# Nanobody mutants against an ANTAR domain protein

The target is an ANTAR domain-containing protein from Actinomycetes. ANTAR domains are RNA-binding modules found in bacterial regulators.

Target sequence: MADTATIGILQERAVRHGETLSEQLQTALNSRVTIEQAKGVLAVTGGLSMNDAFTALRAYARSHNLMLGNVARALAERKLDPALLLPRRDHTS

The site is mostly helical. Leucines L21, L25 and L29 form a greasy strip, edged by Q24, A28 and R32, while E19 and M67 lie in nearby loops. The binder is a nanobody, numbered sequentially along the chain shown.

Starting binder sequence: QVQLVESGGGLVQAGGSLRLSCAASGITDSINIMGWYRQAPGKERELVAGIRISSGSTYYADSVKGRFTISRDNAKNTVYLQMNSLKPEDTAVYYCAALLKSDRYNAYWGQGTQVTVSS

Backbone model:
């Protein structure tokens, strides 16, 4: 599992890198596409609706103090295990 | 939460002008950057222009530089895109986006406004 270290590196670089206006605007556009891809991965893997997939994505990013776009990219690039973002349910339910 | 509503689209002849507006509402004092994007049928959405709220600095894609001007009315939380010398290839749905200070990469998006330029 190279998920946590990889995401941390990406977020640290983004926070410390002085980005131009055009870079930030293009990244927001790319993140929209990447977020939709990540939602698809979570929806398929976890049997979630697209809305629930987005909720899981945002919850993970917030709980780990990571940017949403970086988490989504890690999922889309198969560097983050989607099971880590899915709701935990005990089998004893 | 931030909501964005675009307006000002329509049908115009080549060489004509339109002015698009994007009104922001909700928690707008956290907005750092606003931008305009467009998506033509069968094509990917592309960046057109942007403005950094704090400095007023702007960006324009090469395809629109010299023809389009982005501006902001600070009193109304509204940005505008003045589009002059319009060409048929400018035909697209135009989307407004707002980037927050707290999350520079996650944007709020409007629903879009159609611009159609006839030859």
């Amino acid at each position: 599992m190279a998920d946590t270290a990889t995401i941390g590196i990406l977020q640290e670089r983004a926070v410390r890198h002085g980005e131009t206006l055009s870079e930030q605007l293009q990244t927001a556009l790319n993140s929209r596409v990447t977020i939709e891809q990540a939602k698809g991965v979570l929806a398929v893997t976890g049997g979630l609706s697209m809305n629930d997939a987005f909720t899981a994505l945002r919850a993970y990013a917030r709980s780990h103090n990571l940017m949403l776009g970086n988490v989504a990219r890690a999922l889309a690039e198969r560097k983050l295990d989607p099971a880590l973002l899915l709701p935990r349910r005990d089998h004893t339910s | 939460q931030v909501q964005l509503v675009e307006s000002g689209g329509g049908l115009v002849q080549a060489g004509g002008s339109l002015r698009l507006s994007c009104a922001a509402s909700g928690i707008t004092d956290s907005i750092n950057i606003m931008g305009w994007y467009r998506q033509a049928p069968g094509k990917e959405r592309e960046l057109v222009a942007g403005i950094r709220i704090s400095s007023g600095s702007t960006y324009y894609a090469d395809s629109v530089k010299g023809r389009f001007t982005i501006s902001r009315d600070n009193a109304k939380n509204t940005v505008y895109l003045q589009m002059n010398s319009l060409k048929p290839e400018d035909t697209a749905v135009y989307y407004c986006a707002a980037l927050l200070k707290s999350d520079r990469y996650n944007a709020y998006w409007g629903q879009g406004t159609q611009v159609t330029v006839s030859s």

Every structure and every verdict on binding here is computed; none has been measured.

In the starting model, the binder's I33 (CDR1) and framework Y37 and L47 cover the leucine strip. Y59 (CDR2) rests on target L21 and S22. In CDR3, L99 meets Q24 and A28, and Y105 reaches A14, E19, T27 and M67, with a hydrogen bond to E19. Framework W109 and R45 lie against L29 and R32, although R45 and R32 are both positively charged.

## T58F and R104N

The T58F, R104N double mutant is predicted to bring no real change from the parent sequence, which is retained. T58, in CDR2, has only a slight contact with target L21, and F58 does no more. In CDR3, R104 grazes A14, V15, E19 and Q24, whereas N104 forms a hydrogen bond with Q24. The binder's R52 also gains a bond to Q24. These polar gains do not translate into a better predicted rank, and the contacts do not say why.

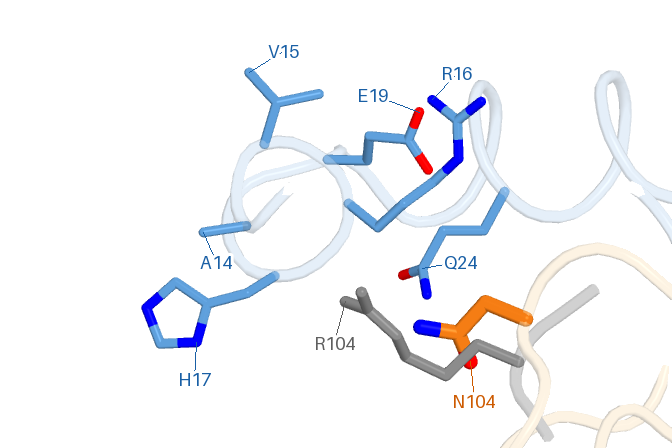
Close-up of R104N, with the old side chain gray, the new one orange and target residues A14, V15, R16, H17, E19 and Q24 blue. Only one of the repeated predictions is pictured each time, with dashes for its possible hydrogen bonds; the text goes by what most predictions agree on, which may be fewer bonds.

## S57K

Set against the parent sequence, S57K is modelled as roughly equivalent, and it is not carried forward. Position 57, in CDR2, touches target L21 only lightly, as serine or as lysine. The binder's R45 loses its contact with R32, and Y105 loses A14. The residue probably sits too far out on the rim for its charge to matter much.

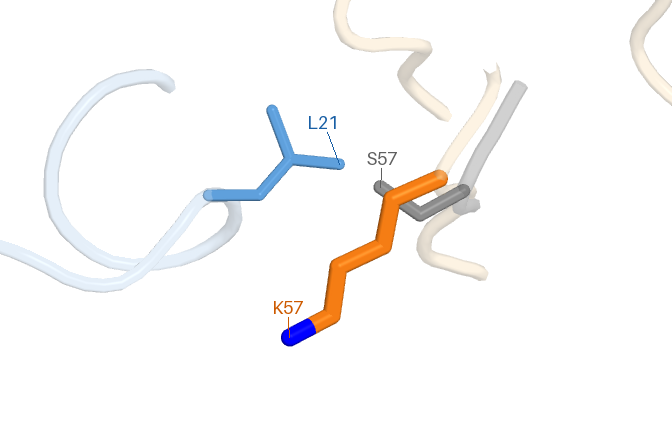
Close-up of S57K beside target residue L21.

## N32D

The N32D mutation is predicted to make the nanobody bind about as well as before, so the parent sequence stands. N32, in CDR1, has no lasting contact with the target, and D32 only brushes Q24. Elsewhere, R52 gains a hydrogen bond to Q24 while Y105 loses A14. A negative charge here appears to find no strong partner.

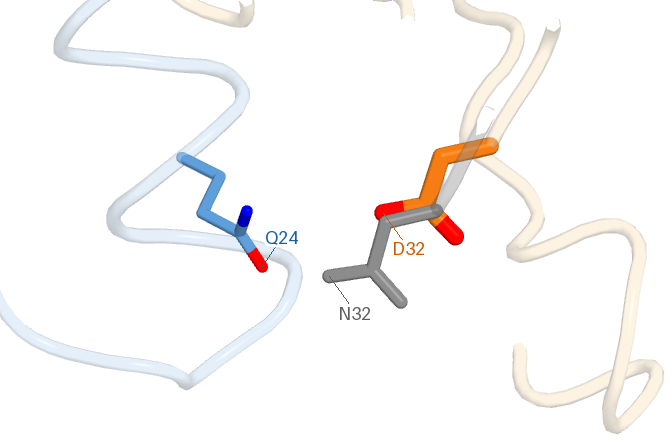
Close-up of N32D beside target residue Q24.

## G50V and T58I

Relative to the parent sequence, G50V with T58I makes the predicted interaction much weaker, and the pair is dropped. Both positions are in CDR2. G50 lightly touches target L21 and L25, and T58 touches L21. In the double mutant, neither residue can be placed reliably against the target. Valine adds bulk where glycine had none, which may disturb the fit, but the two mutations are not separated.

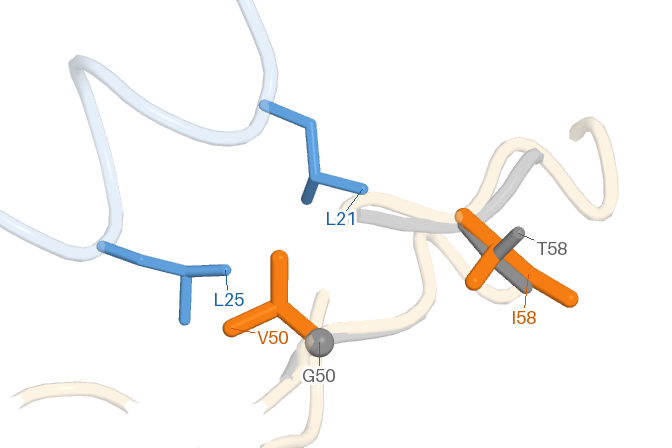
Close-up of G50V and T58I, with the variant laid onto the earlier design's pose, near target residues L21 and L25.

## L100D and Y105H

With L100D and Y105H together, the binder's predicted affinity for the target is raised, and the double mutant becomes the parent sequence. Both lie in CDR3. Residue 100 has no steady target contact before or after. Y105 gives up A14, E19 and T27, and H105 instead sits against S31, M67 and G69, with a hydrogen bond to S31. R52 also bonds to Q24, and L99 reaches L25. The smaller, polar histidine may suit the S31 side of the site, though L100D could contribute.

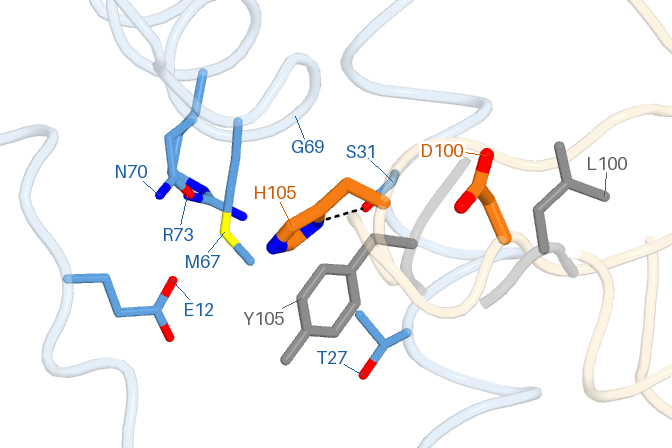
Close-up of Y105H and L100D, with target residues E12, T27, S31, M67, G69, N70 and R73.

## D103E

D103E is predicted to be neither an improvement on the parent sequence nor a regression, and it is set aside. In CDR3, D103 contacts target M67, and its side chain hydrogen-bonds to the backbone of L68. The longer E103 turns to R58 and forms a salt bridge with R62. Meanwhile R52 loses its bond to Q24, and H105 loses S31. The new charge pairing plausibly offsets these losses.

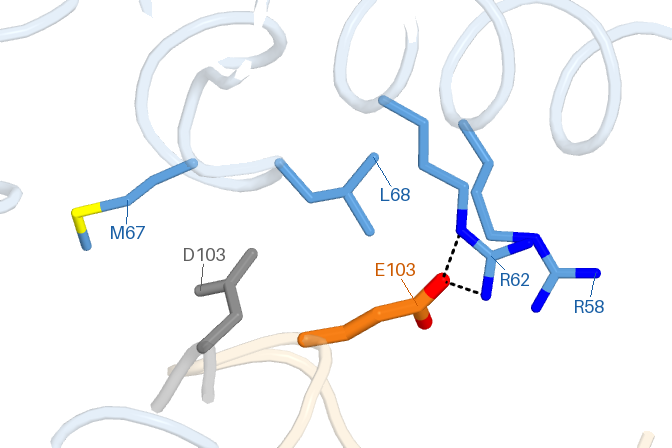
Close-up of D103E, with target residues R58, R62, M67 and L68.

## Y59E and D103A

Compared with the parent sequence, the Y59E, D103A double mutant is modelled as worse and is rejected. In CDR2, E59 still lies on target L21 and S22, as Y59 does. In CDR3, A103 keeps only a faint touch on M67 and loses the bond to the L68 backbone, since alanine has no polar side chain. Contacts from L99 to L25, R104 to E19 and H105 to S31 also disappear. The share owed to each mutation is unknown.

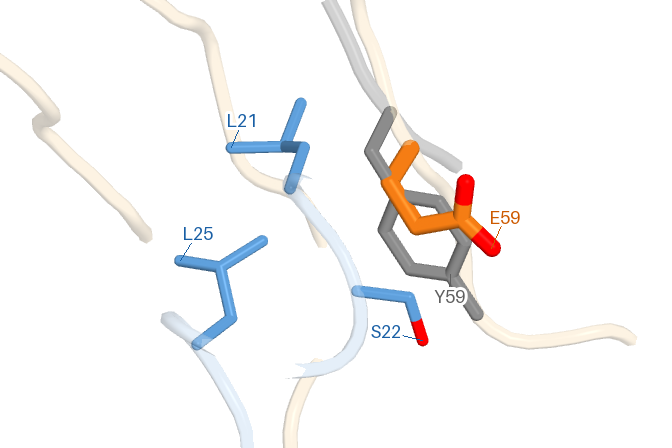
Close-up of Y59E, with target residues L21, S22 and L25.

## M34R and R104P

The M34R and R104P mutations are predicted to make the nanobody bind the target better, and both are kept in a new parent sequence. In CDR1, residue 34 only grazes target L25, as methionine or as arginine. In CDR3, R104 has a salt bridge with E19 and contacts R16 and T27; P104 gives up that bridge and rests on Q24 and T27. R52 gains L21, the backbone of K101 bonds to Q24, and W109 reaches A28, while L99 loses Q24. Proline's rigidity may help hold the loop, but M34R is not ruled out as a contributor.

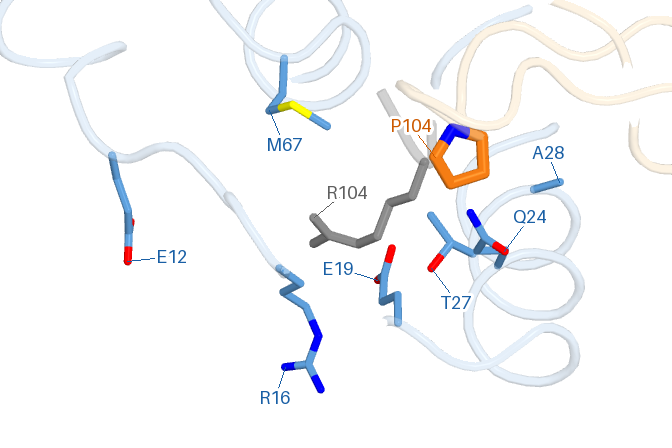
Close-up of R104P, with target residues E12, R16, E19, Q24, T27, A28 and M67.

## R52L

Relative to the parent sequence, R52L makes the predicted interaction far weaker, and R52 stays. This CDR2 arginine lies on target L21 and hydrogen-bonds to Q24. L52 merely grazes L21, and L99 trades L25 for Q24. Leucine's side chain cannot form hydrogen bonds, so the lost link to Q24 is a likely reason for the drop.

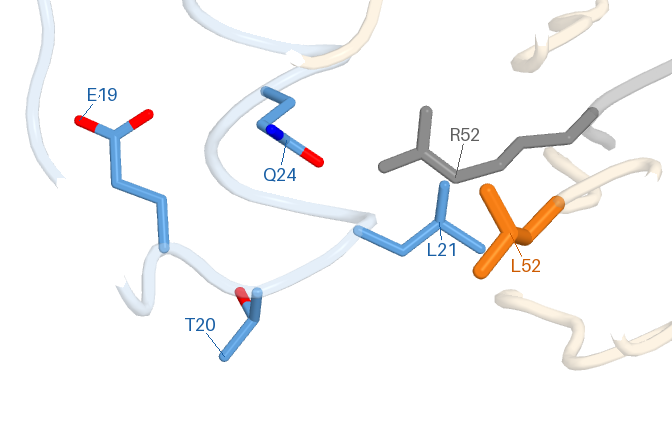
Close-up of R52L, with target residues E19, T20, L21 and Q24.

## Y59F and K101R

For Y59F with K101R, the computed affinity is neither raised nor lowered to any meaningful degree, and the parent sequence is unchanged. In CDR2, F59 covers target L21 and S22 just as Y59 does. In CDR3, residue 101 bonds to Q24 through its own backbone, and R101 preserves that bond. Both swaps keep the general character of the side chain, which fits the flat result.

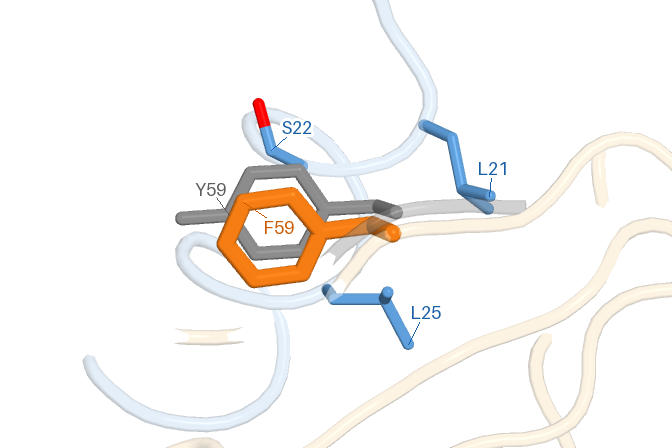
Close-up of Y59F, with target residues L21, S22 and L25.

## T58S and Y108Q

The T58S, Y108Q double mutant is a predicted regression from the parent sequence and goes no further. In CDR2, S58 touches target L21 as faintly as T58 does. In CDR3, Y108 lies against F54 and hydrogen-bonds to R58, whereas Q108 has no steady contact with the target. L99 gains Q24. Glutamine lacks the aromatic ring that meets F54, so Y108Q is the likelier culprit, though not a proven one.

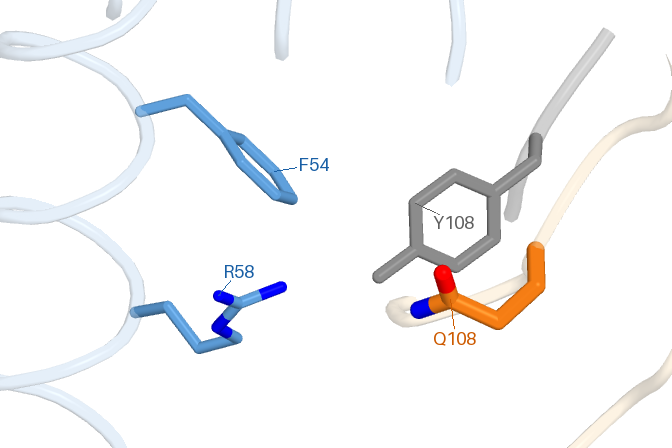
Close-up of Y108Q, with target residues F54 and R58.

## L99V

Against the parent sequence, L99V comes out better in the predictions, and it is carried forward. In CDR3, L99 contacts target L25 and A28; the shorter V99 keeps only A28. The mutation stands alone, so the gain belongs to it, but a list with one contact fewer does not explain the gain.

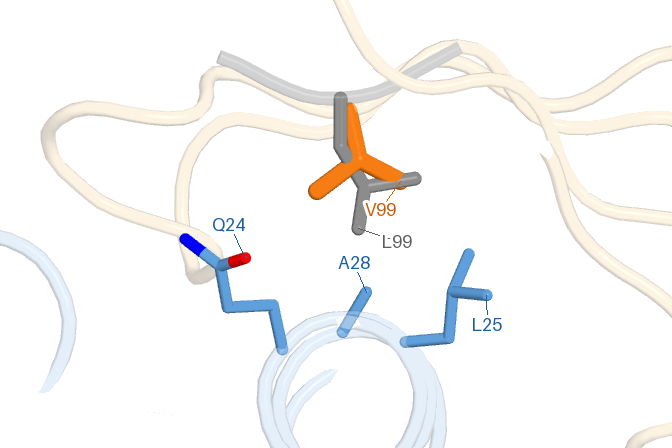
Close-up of L99V, with target residues Q24, L25 and A28.

## S102D and P104N

S102D and P104N together are expected to make the nanobody bind the target worse, and neither is kept. Both are in CDR3. The backbone of S102 hydrogen-bonds to target R16, while D102 has no steady contact. N104 still rests on Q24 and T27, as P104 does. The lost R16 bond may matter, but the flexibility that comes with replacing proline could count too.

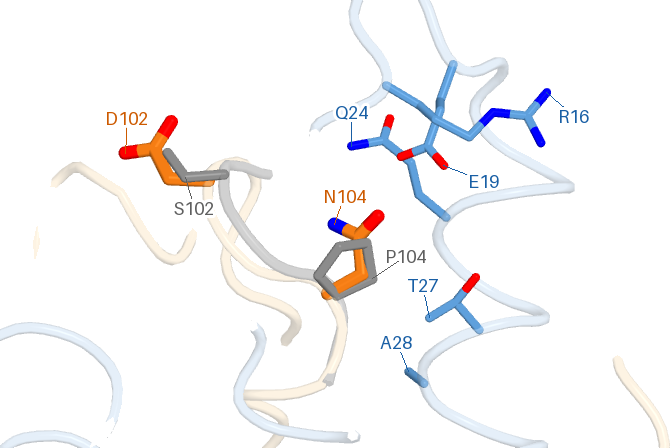
Close-up of P104N and S102D, with target residues R16, E19, Q24, T27 and A28.

## R52K and Y108A

Relative to the parent sequence, R52K with Y108A makes the modelled interaction weaker, and the pair is discarded. In CDR2, K52 stays on target L21 but loses the hydrogen bond to Q24. In CDR3, A108 loses both F54 and the bond to R58. Positive charge alone does not seem to replace arginine, though the missing tyrosine may account for much of the drop.

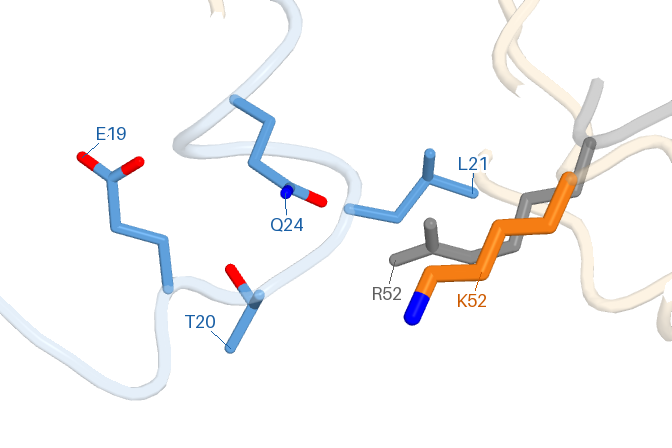
Close-up of R52K, with target residues E19, T20, L21 and Q24.

## S57D and P104G

With S57D and P104G, predicted affinity for the target is lowered sharply, and the parent sequence remains. In CDR2, D57 touches target L21 as lightly as S57 does. In CDR3, P104 sits on Q24 and T27, while G104 only skims S31, M67 and G69. R52 loses L21, the K101 backbone loses Q24, and D103 loses its bond to the L68 backbone. Glycine is far more flexible than proline, which may let the loop shift.

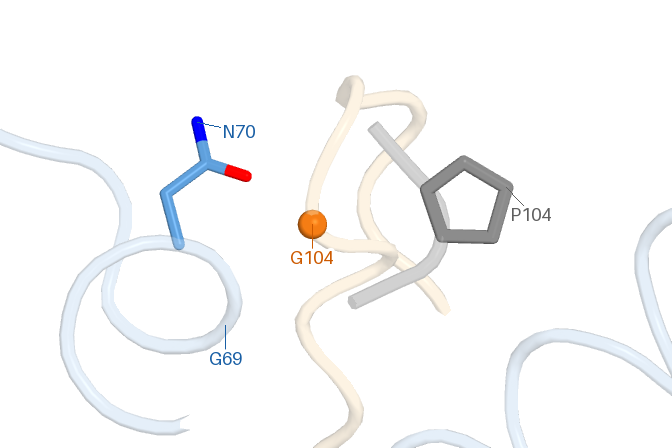
Close-up of P104G, with the old binder laid onto the new pose, near target residues G69 and N70.

## R34M and H105Y

The R34M, H105Y double mutant is predicted to be a large step back from the parent sequence and is not adopted. In CDR1, M34 grazes target L25 just as R34 does. In CDR3, Y105 meets the same T27, S31, L68 and G69 as H105. The losses lie elsewhere: R52 from L21, V99 from A28 and the K101 backbone from Q24. Tyrosine's greater bulk may push the loop out of place, but R34M could also be responsible.

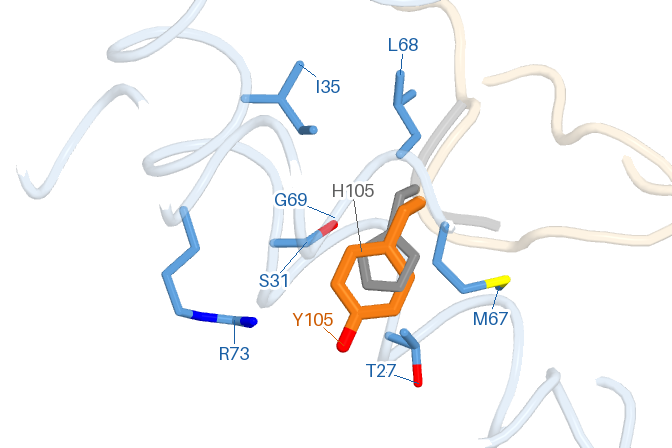
Close-up of H105Y, with target residues T27, S31, I35, M67, L68, G69 and R73.

## H105F and A107M

Compared with the parent sequence, H105F with A107M is modelled as far worse, and both mutations are dropped. Both are in CDR3. F105 keeps target T27, S31 and G69 but swaps L68 for M67. A107 barely meets A28 and F54, while M107 sits firmly on A28. R52 loses L21, the K101 backbone loses Q24, and D103 loses the L68 backbone. The added bulk may displace the loop, and which mutation does more is unresolved.

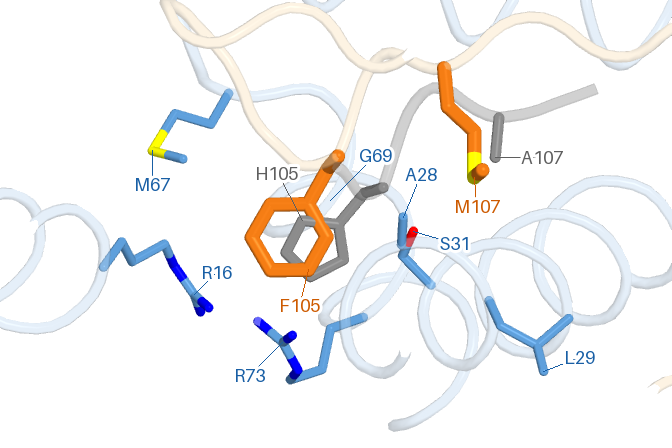
Close-up of H105F and A107M, with target residues R16, A28, L29, S31, M67, G69 and R73.

## The final design

The best design is the parent sequence left standing after L99V. It carries M34R, L99V, L100D, R104P and Y105H, and is predicted to bind far better than the starting binder. Confidence in its modelled interface is moderate.

Final binder sequence: QVQLVESGGGLVQAGGSLRLSCAASGITDSINIRGWYRQAPGKERELVAGIRISSGSTYYADSVKGRFTISRDNAKNTVYLQMNSLKPEDTAVYYCAAVDKSDPHNAYWGQGTQVTVSS

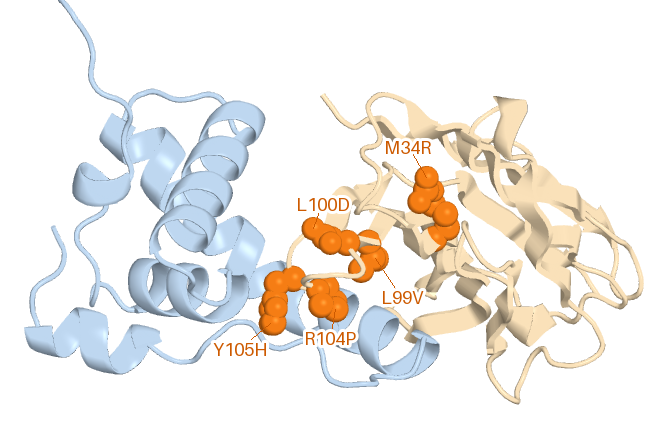
The whole final complex, with the target pale blue, the binder pale orange and the side chains that differ from the start shown as orange spheres.

## What this target wants from a binder

The predictions favor a greasy core with polar anchors around it. In the final model, I33, Y37 and L47 cover the leucine strip around target L25, and W109 spans A28, L29 and R32. These four were never varied, so their importance is inferred from contacts alone.

Position 52 favors arginine, which can reach L21 and bond to Q24. Leucine is clearly poor there, and lysine was tried only alongside the loss of Y108. Position 108 favors tyrosine against F54 and R58: glutamine and alanine both fall short, each with a partner mutation. Position 59 accepts tyrosine or phenylalanine, while glutamate is doubtful.

In CDR3, position 99 favors valine over leucine, the clearest single gain. Position 103 takes aspartate or glutamate; alanine looks worse, but only in a pair. Proline at 104 and histidine at 105 belong to the best design, and every replacement tried since then ranks lower, always with a second mutation present. At 101 the contact comes from the backbone, so lysine and arginine serve alike.

The mutations to avoid, on this evidence, are those that cost R52 its polar bond, strip the ring from Y108 or loosen the loop at 104. Extra bulk at 50, 105 or 107 is also suspect, though never tested alone. Rim positions 32 and 57 offer little: N32D and S57K change almost nothing.